The target was a Doc-like protein with this sequence: MITLEYICKINKKMIERYGGAGIGIRNKNLAISIIDGINQEVFGRVMYPTVEEKISHIVVGIIQGHIFIDANKRTGLATLLILCDKYNIDVNYDKENLAIEIALNKINESDLSNMLKKWNKK

The starting design was a 69-residue minibinder: MTVRDFLLRQERNTRKHSKDEAERKKASELIELLESFPPDADNKEVHEAFAKAAGPSSPDAIAAGVLVD

Predicted structure:
């Protein structure tokens, strides 16, 4: 789906182009846990079985987990748009407000997953 | 994946689905700009032109910047 290295490249570009307090990971263990978690099984149940659920886990994890020193919303939104383009999902929402509403937990991981599933209807 | 194609997808989707007439009109203008480039246009060149037209805080421009080496 996506590597932590590539997400770190996204963050680096966000800071270099638009400024910020610093490039890179603030919480490496959490960052690894989020990426590894997309394939997690608990008691034989796959926790994130769909592309939409995996995307939501990563993006909400970046923004709400505050895994970078800075630009967590900007990095998370860019990651969302790149992943949605890769999987042919159209983001039908005000993109700036989406990132803010995720950061405020007005849109949680389940909400974003369900929104992505709605947008991925052909 | 090219910057041109990524941005065309985003702006065509905005033109199709946005409820805001001004937003749809802006998307149409950005599509015309993007279509003025050949399909193999340099990613950096397309990105710079798009960011200037859409504004530096455009989420589409910000995300597309990742595709520029």
């Amino acid at each position: 789906m996506i590597t932590l290295e590539y997400i770190c490249k996204i963050n680096k570009k966000m800071i270099e182009r638009y400024g910020g307090a610093g490039i890179g990971i603030r919480n490496k263990n959490l960052a690894i846990s989020i990426i590894d978690g997309i394939n997690q099984e608990v008691f034989g149940r796959v926790m994130y079985p769909t592309v939409e659920e995996k995307i939501s886990h990563i993006v909400v994890g970046i923004i709400q987990g505050h895994i970078f020193i800075d630009a967590n919303k900007r990095t998370g939104l860019a990651t969302l748009l790149i992943l949605c383009d890769k999987y042919n999902i159209d983001v039908n929402y005000d993109k700036e407000n989406l990132a803010i509403e995720i950061a405020l937990n007005k849109i949680n991981e389940s909400d974003l997953s369900n929104m992505l599933k709605k947008w991925n209807k052909k | 994946m090219t910057v041109r194609d990524f941005l065309l997808r985003q702006e065509r989707n905005t033109r199709k689905h946005s409820k805001d007439e001004a937003e749809r009109k802006k998307a149409s203008e950005l599509i015309e700009l993007l279509e003025s480039f050949p399909p193999d246009a340099d990613n950096k060149e397309v990105h710079e032109a798009f960011a200037k037209a859409a504004g530096p805080s455009s989420p589409d421009a910000i995300a597309a910047g990742v595709l520029v080496d």

The site lay across several target helices and a loop, with hydrophobic residues such as Met14, Leu81 and Ile82 among charged ones such as Arg17, Asp85 and Lys95. The binder met it mainly with its first and fourth helices. Each variant was made from, and compared with, the best design so far, called the template. All structures and outcomes here reflect a prediction model's view of the interface, not laboratory measurements.

R9E and V66I together, compared with the starting template, produced much looser predicted binding. Binder Arg9 had formed salt bridges with target Asp85 and Asp90, while binder Val66 had nestled against target Tyr6, Ile10 and Ile82. The variant could not be placed reliably on the target. Glutamate facing aspartates probably caused repulsion, but the two edits could not be judged separately.

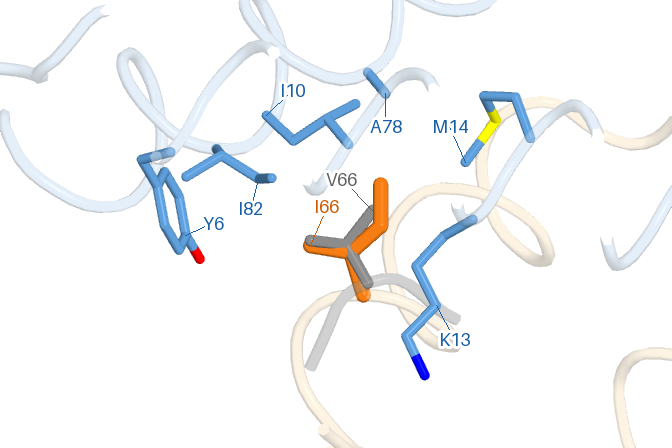
V66I is shown with target Tyr6, Ile10 and Ile82, with the old side chain in gray, the new one in orange and target residues in blue. The close-ups each come from a single predicted structure, whose polar contacts are dashed; the text goes by what most predictions agree on, which may be fewer bonds.

The L67Y variant was set against the template, and its computed binding was far inferior. Leu67, on the binder's fourth helix, had only grazed target Tyr6, yet tyrosine left no dependable binding position. So light a contact does not explain the loss.

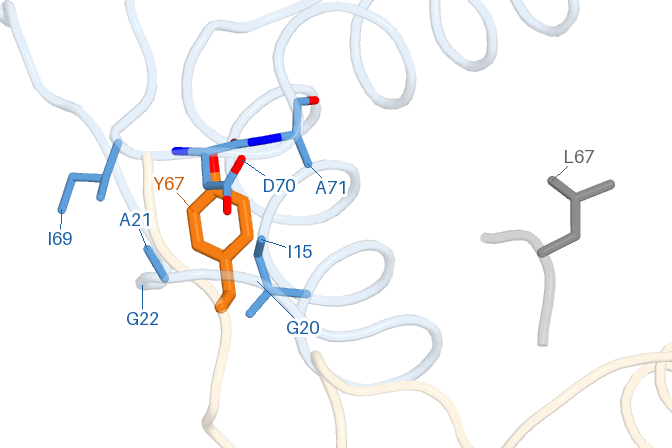
L67Y is laid onto the earlier design's pose, with target Ile15, Ile69 and Asp70 among the residues drawn.

Introduced into the binder's third helix, H47F left predicted affinity about the same. Histidine had brushed target Arg17, and phenylalanine rested against it more fully. Binder Pro56 gained a backbone hydrogen bond to target Tyr18, while binder Arg9 lost its packing against target Asp85. These changes may have offset each other, and the edit was not kept.

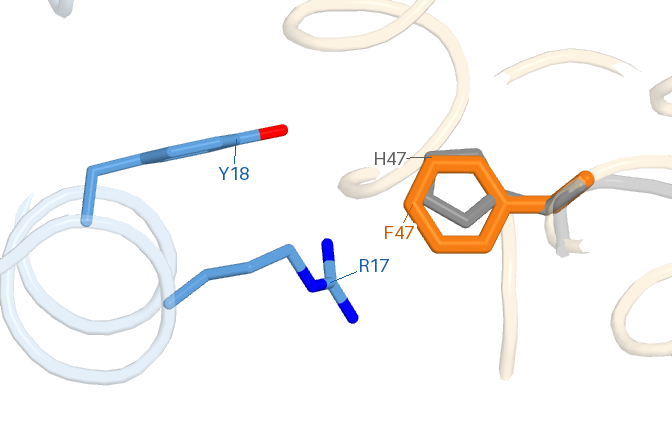
H47F is shown with target Arg17 and Tyr18.

D60S, in the fourth helix, produced much looser modelled binding than the template. Binder Asp60 had made a salt bridge with target Lys95, which the short, neutral serine hardly reached. Hydrogen bonds from binder Gln10 and Asn13 to target Lys95, Val91 and Asn92 also disappeared, suggesting that the charge pair helped seat the first helix too.

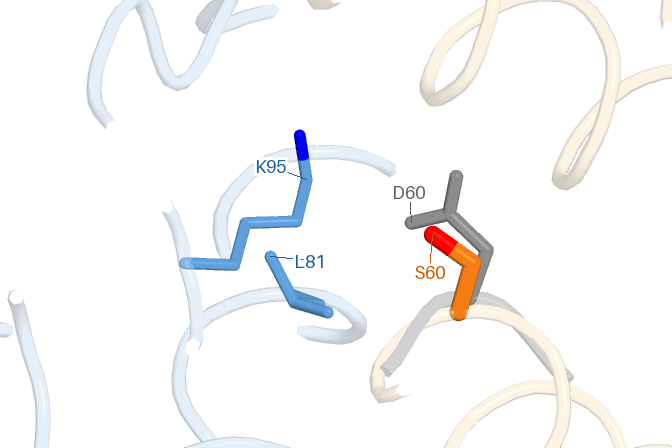
D60S is shown with target Leu81 and Lys95.

The variant carrying F6M and A61N was predicted to be far inferior to the template. Binder Phe6 had lain against target Leu81, Ile82 and Asp85, but the binder now docked differently, with its Met6 against target Gln64. Binder Ala61 had skimmed target Tyr18, whereas asparagine found no lasting partner. Losing the ring may have unseated the first helix, though either edit could have contributed.

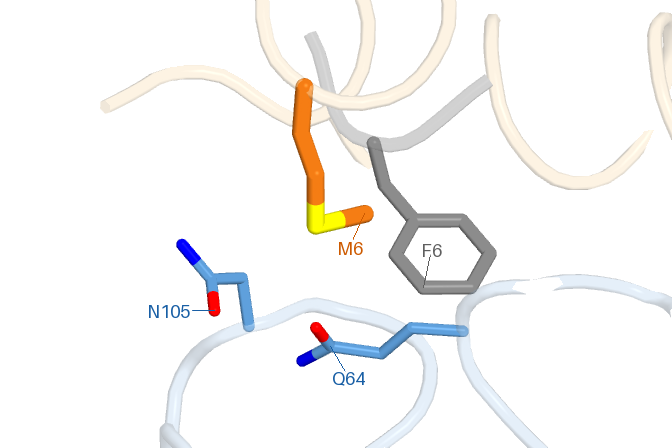
F6M is shown with target Gln64 and Asn105, with the old binder laid onto the new pose.

Introduced together, D60H and V68M severely compromised predicted affinity. Binder His60 touched and hydrogen-bonded to target Lys95, but the salt bridge was gone, as expected for a mostly neutral side chain. In the binder's tail, Met68 lost the backbone hydrogen bond that Val68 had made to target Lys13, and first-helix contacts shifted as well. The result fit a need for negative charge at position 60 without isolating it.

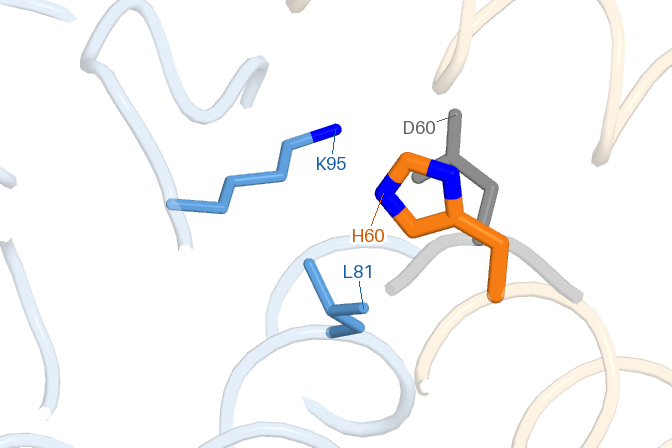
D60H is shown with target Leu81 and Lys95.

I62Q, in the fourth helix, produced tighter predicted binding, and this variant became the template. Glutamine lay against target Met14 and Tyr18 just as isoleucine had, so the contacts alone do not explain the gain. Its flexible, polar-tipped side chain, which generally suits a helix better, may have fitted more comfortably.

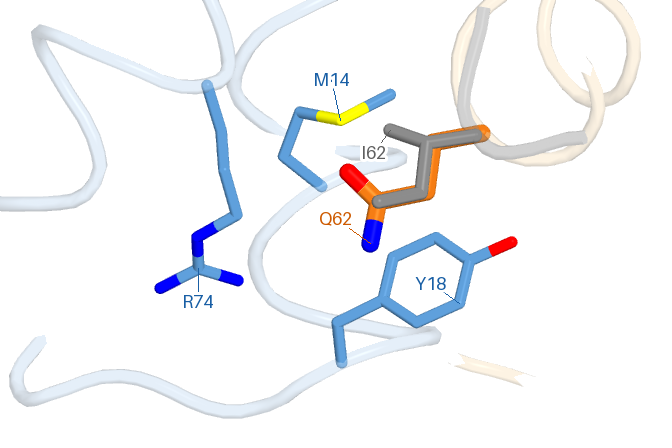
I62Q is shown with target Met14, Tyr18 and Arg74.

The G65L variant was set against this new template, and its computed binding was essentially indistinguishable. Binder Gly65 had scarcely met target Lys13, whereas leucine reached target Lys13, Met14 and Arg17. Binder Val66 and Asp69 also picked up contacts with target Lys9. The extra contact brought no clear benefit, and glycine stayed.

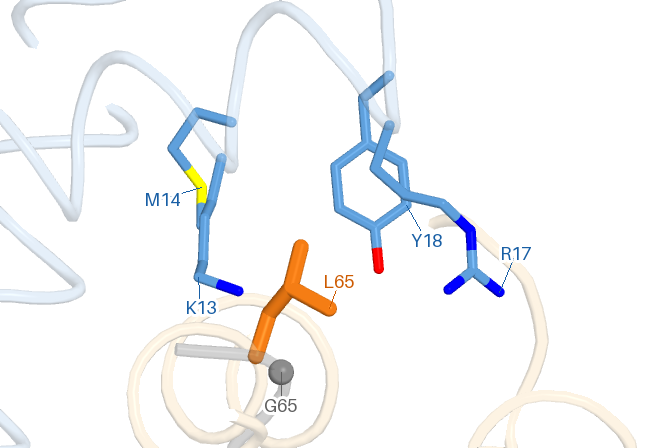
G65L is shown with target Lys13, Met14, Arg17 and Tyr18.

Introduced into the first helix, R9L sharply reduced expected affinity. Leucine still leaned on target Asp85, but it could not reproduce arginine's salt bridges to target Asp85 and Asp90 or its hydrogen bonds to target Asn88. This acidic patch appeared to need a positively charged partner.

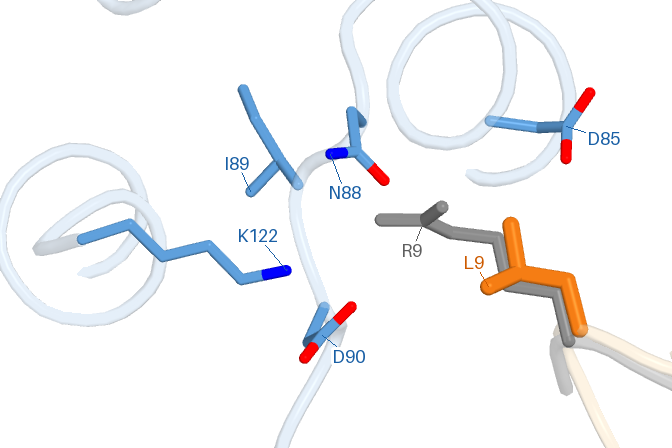
R9L is shown with target Asp85, Asn88, Ile89 and Asp90.

F6L, compared with the template, produced much looser predicted binding. Leucine kept the contact with target Asp85 but lost those with target Leu81 and Ile82. Being hydrophobic was apparently not enough, and the binder probably needed the reach and breadth of the ring to cover this patch.

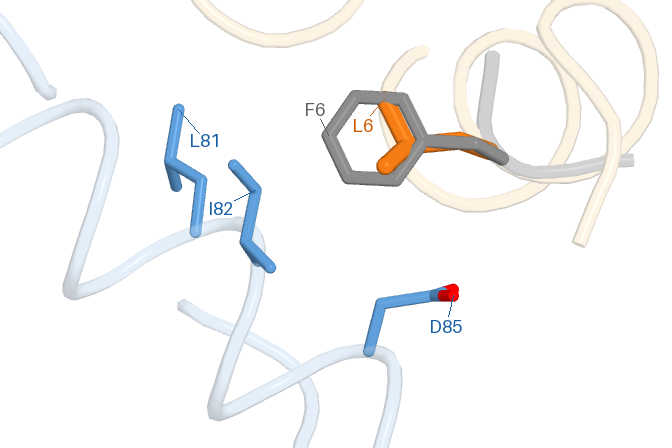
F6L is shown with target Leu81, Ile82 and Asp85.

The D69A variant was set against the template, and its modelled binding was inferior. Asp69, the binder's last residue, had lightly touched target Lys9 and Lys13, and alanine kept only a faint contact with the latter. Even a loosely held acid can attract nearby lysines, which may account for the cost.

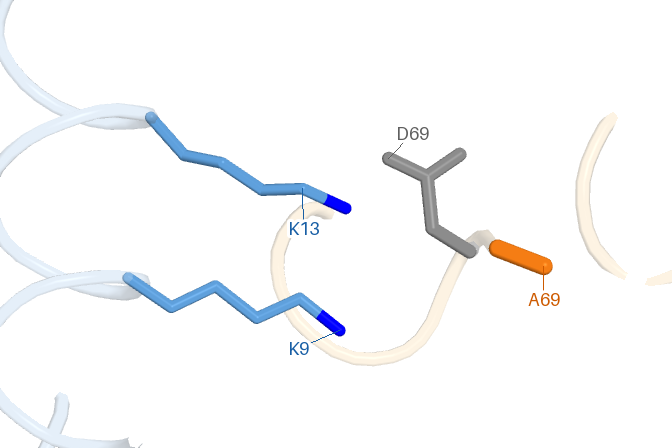
D69A is shown with target Lys9 and Lys13.

Introduced into the fourth helix, Q62V lowered predicted affinity. Valine retained the contacts with target Met14 and Tyr18 and added target Arg74, while binder Pro56 gained a backbone hydrogen bond to target Tyr18. Those gains do not explain the decline. Like isoleucine, valine is nonpolar and branches next to the backbone, and either trait may have suited this position poorly.

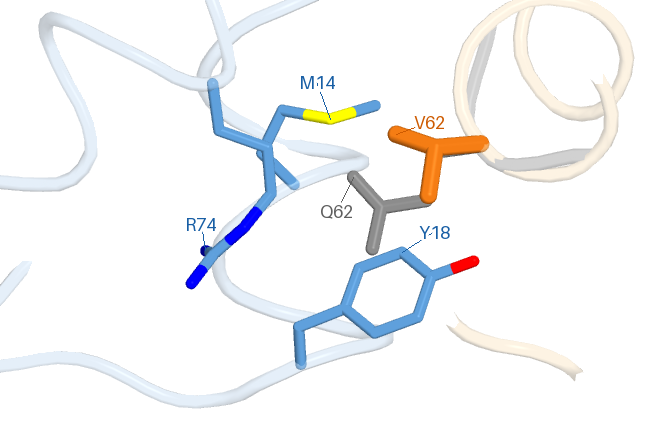
Q62V is shown with target Met14, Tyr18 and Arg74.

H47F and P59I together produced tighter computed binding, and both entered the template. Binder Phe47 again settled against target Arg17. At the start of the binder's fourth helix, Ile59 kept proline's contacts with target Leu77 and Lys95 and extended to target Glu96. H47F alone had made little difference, but that was on an earlier template, and P59I was never tested alone, so the credit belonged to the pair.

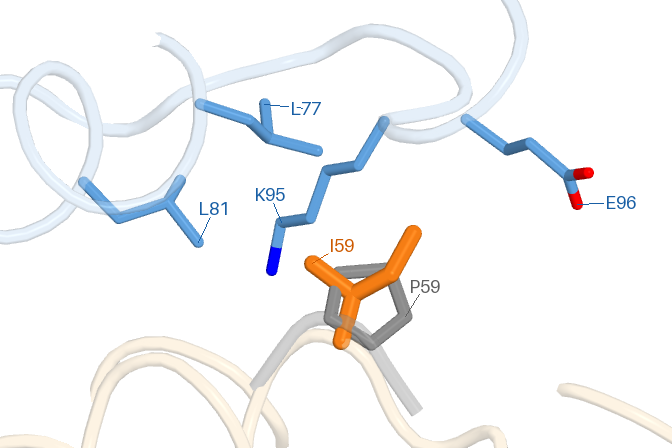
P59I is shown with target Leu77, Leu81, Lys95 and Glu96.

The Q62I variant, which restored the starting residue, was predicted to bind less well than the updated template. Isoleucine touched target Lys13 and Arg17 as well as Met14 and Tyr18. The first helix traded contacts, gaining some while binder Phe6 left target Ile82 and binder Gln10 lost its hydrogen bond to target Lys95. Once more, glutamine was favored over a branched hydrophobic residue.

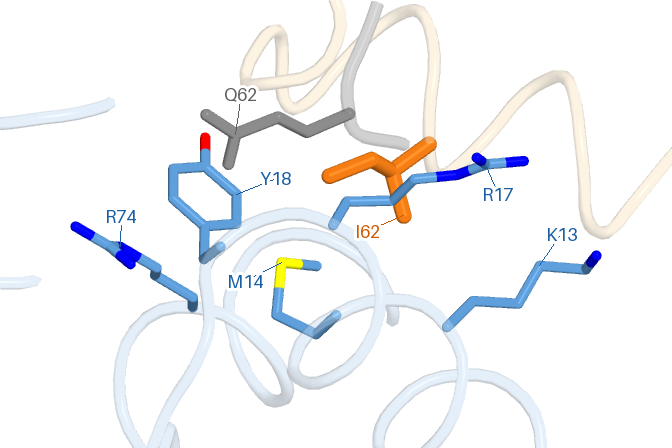
Q62I is shown with target Lys13, Met14, Arg17 and Tyr18.

Introduced into the binder, R9W greatly compromised modelled affinity. Tryptophan spread across target Asp85, Asn88, Ile89 and Asp90 but made no salt bridges, and binder Asn13 lost its hydrogen bond to target Asn92. As with leucine, packing seemed a poor substitute for arginine's charge and hydrogen bonding.

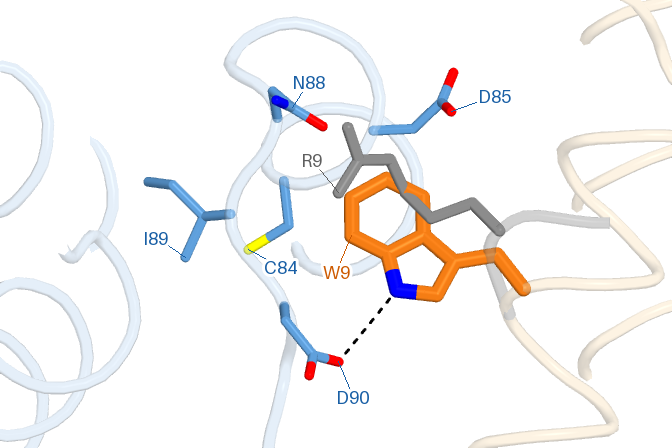
R9W is shown with target Asp85, Asn88, Ile89 and Asp90.

G65L, tried again on the template that now held Phe47 and Ile59, produced tighter predicted binding and was kept. Glycine had offered a backbone hydrogen bond to target Arg17, whereas leucine lay against target Lys13, Arg17 and Tyr18. Binder Glu48 gained a salt bridge with target Arg17, and binder Val66 and Leu67 reached target Lys9 and Ile82, respectively. Perhaps Phe47 helped position the target's arginine so that leucine could use its hydrocarbon stem, although a role for Ile59 could not be excluded.

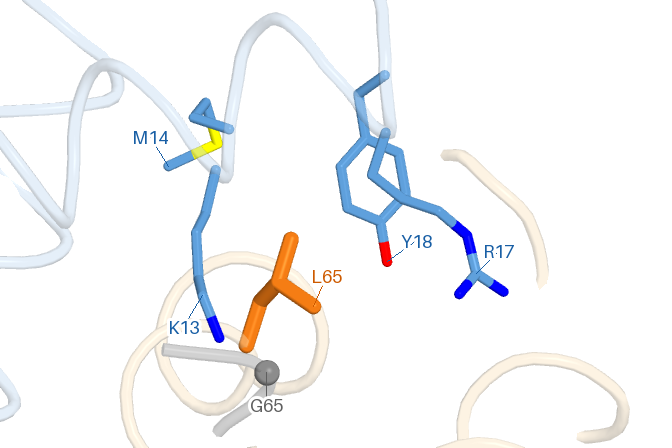
G65L is shown with target Lys13, Met14, Arg17 and Tyr18.

That variant was the best design overall, carrying H47F, P59I, I62Q and G65L: MTVRDFLLRQERNTRKHSKDEAERKKASELIELLESFPPDADNKEVFEAFAKAAGPSSIDAQAALVLVD

It was predicted to bind far better than the starting design, and its interface was modelled with confidence.

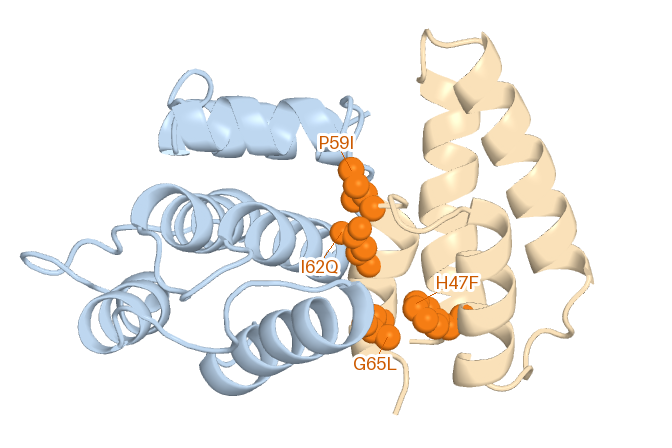
The whole final complex is shown with the target in pale blue, the binder in pale orange and the side chains that differ from the start as orange spheres.

For this target, the predictions favor a first helix with phenylalanine at binder position 6, covering target Leu81 and Ile82, and arginine at 9, engaging target Asp85, Asn88 and Asp90. They favor acids at binder positions 60 and 69, the former facing target Lys95 and the latter target Lys9 and Lys13. Glutamine is preferred at 62, against target Met14 and Tyr18. Hydrophobic side chains at binder positions 47, 59 and 65 do best in combination, while binder Ala63 and Val66 fill out the nonpolar contact.

The predictions argue against removing the charges at binder positions 9, 60 or 69, replacing the ring at 6 with an aliphatic chain, putting valine or isoleucine at 62, or placing tyrosine at 67. They reward added packing only in some settings, and not at the expense of the salt bridges.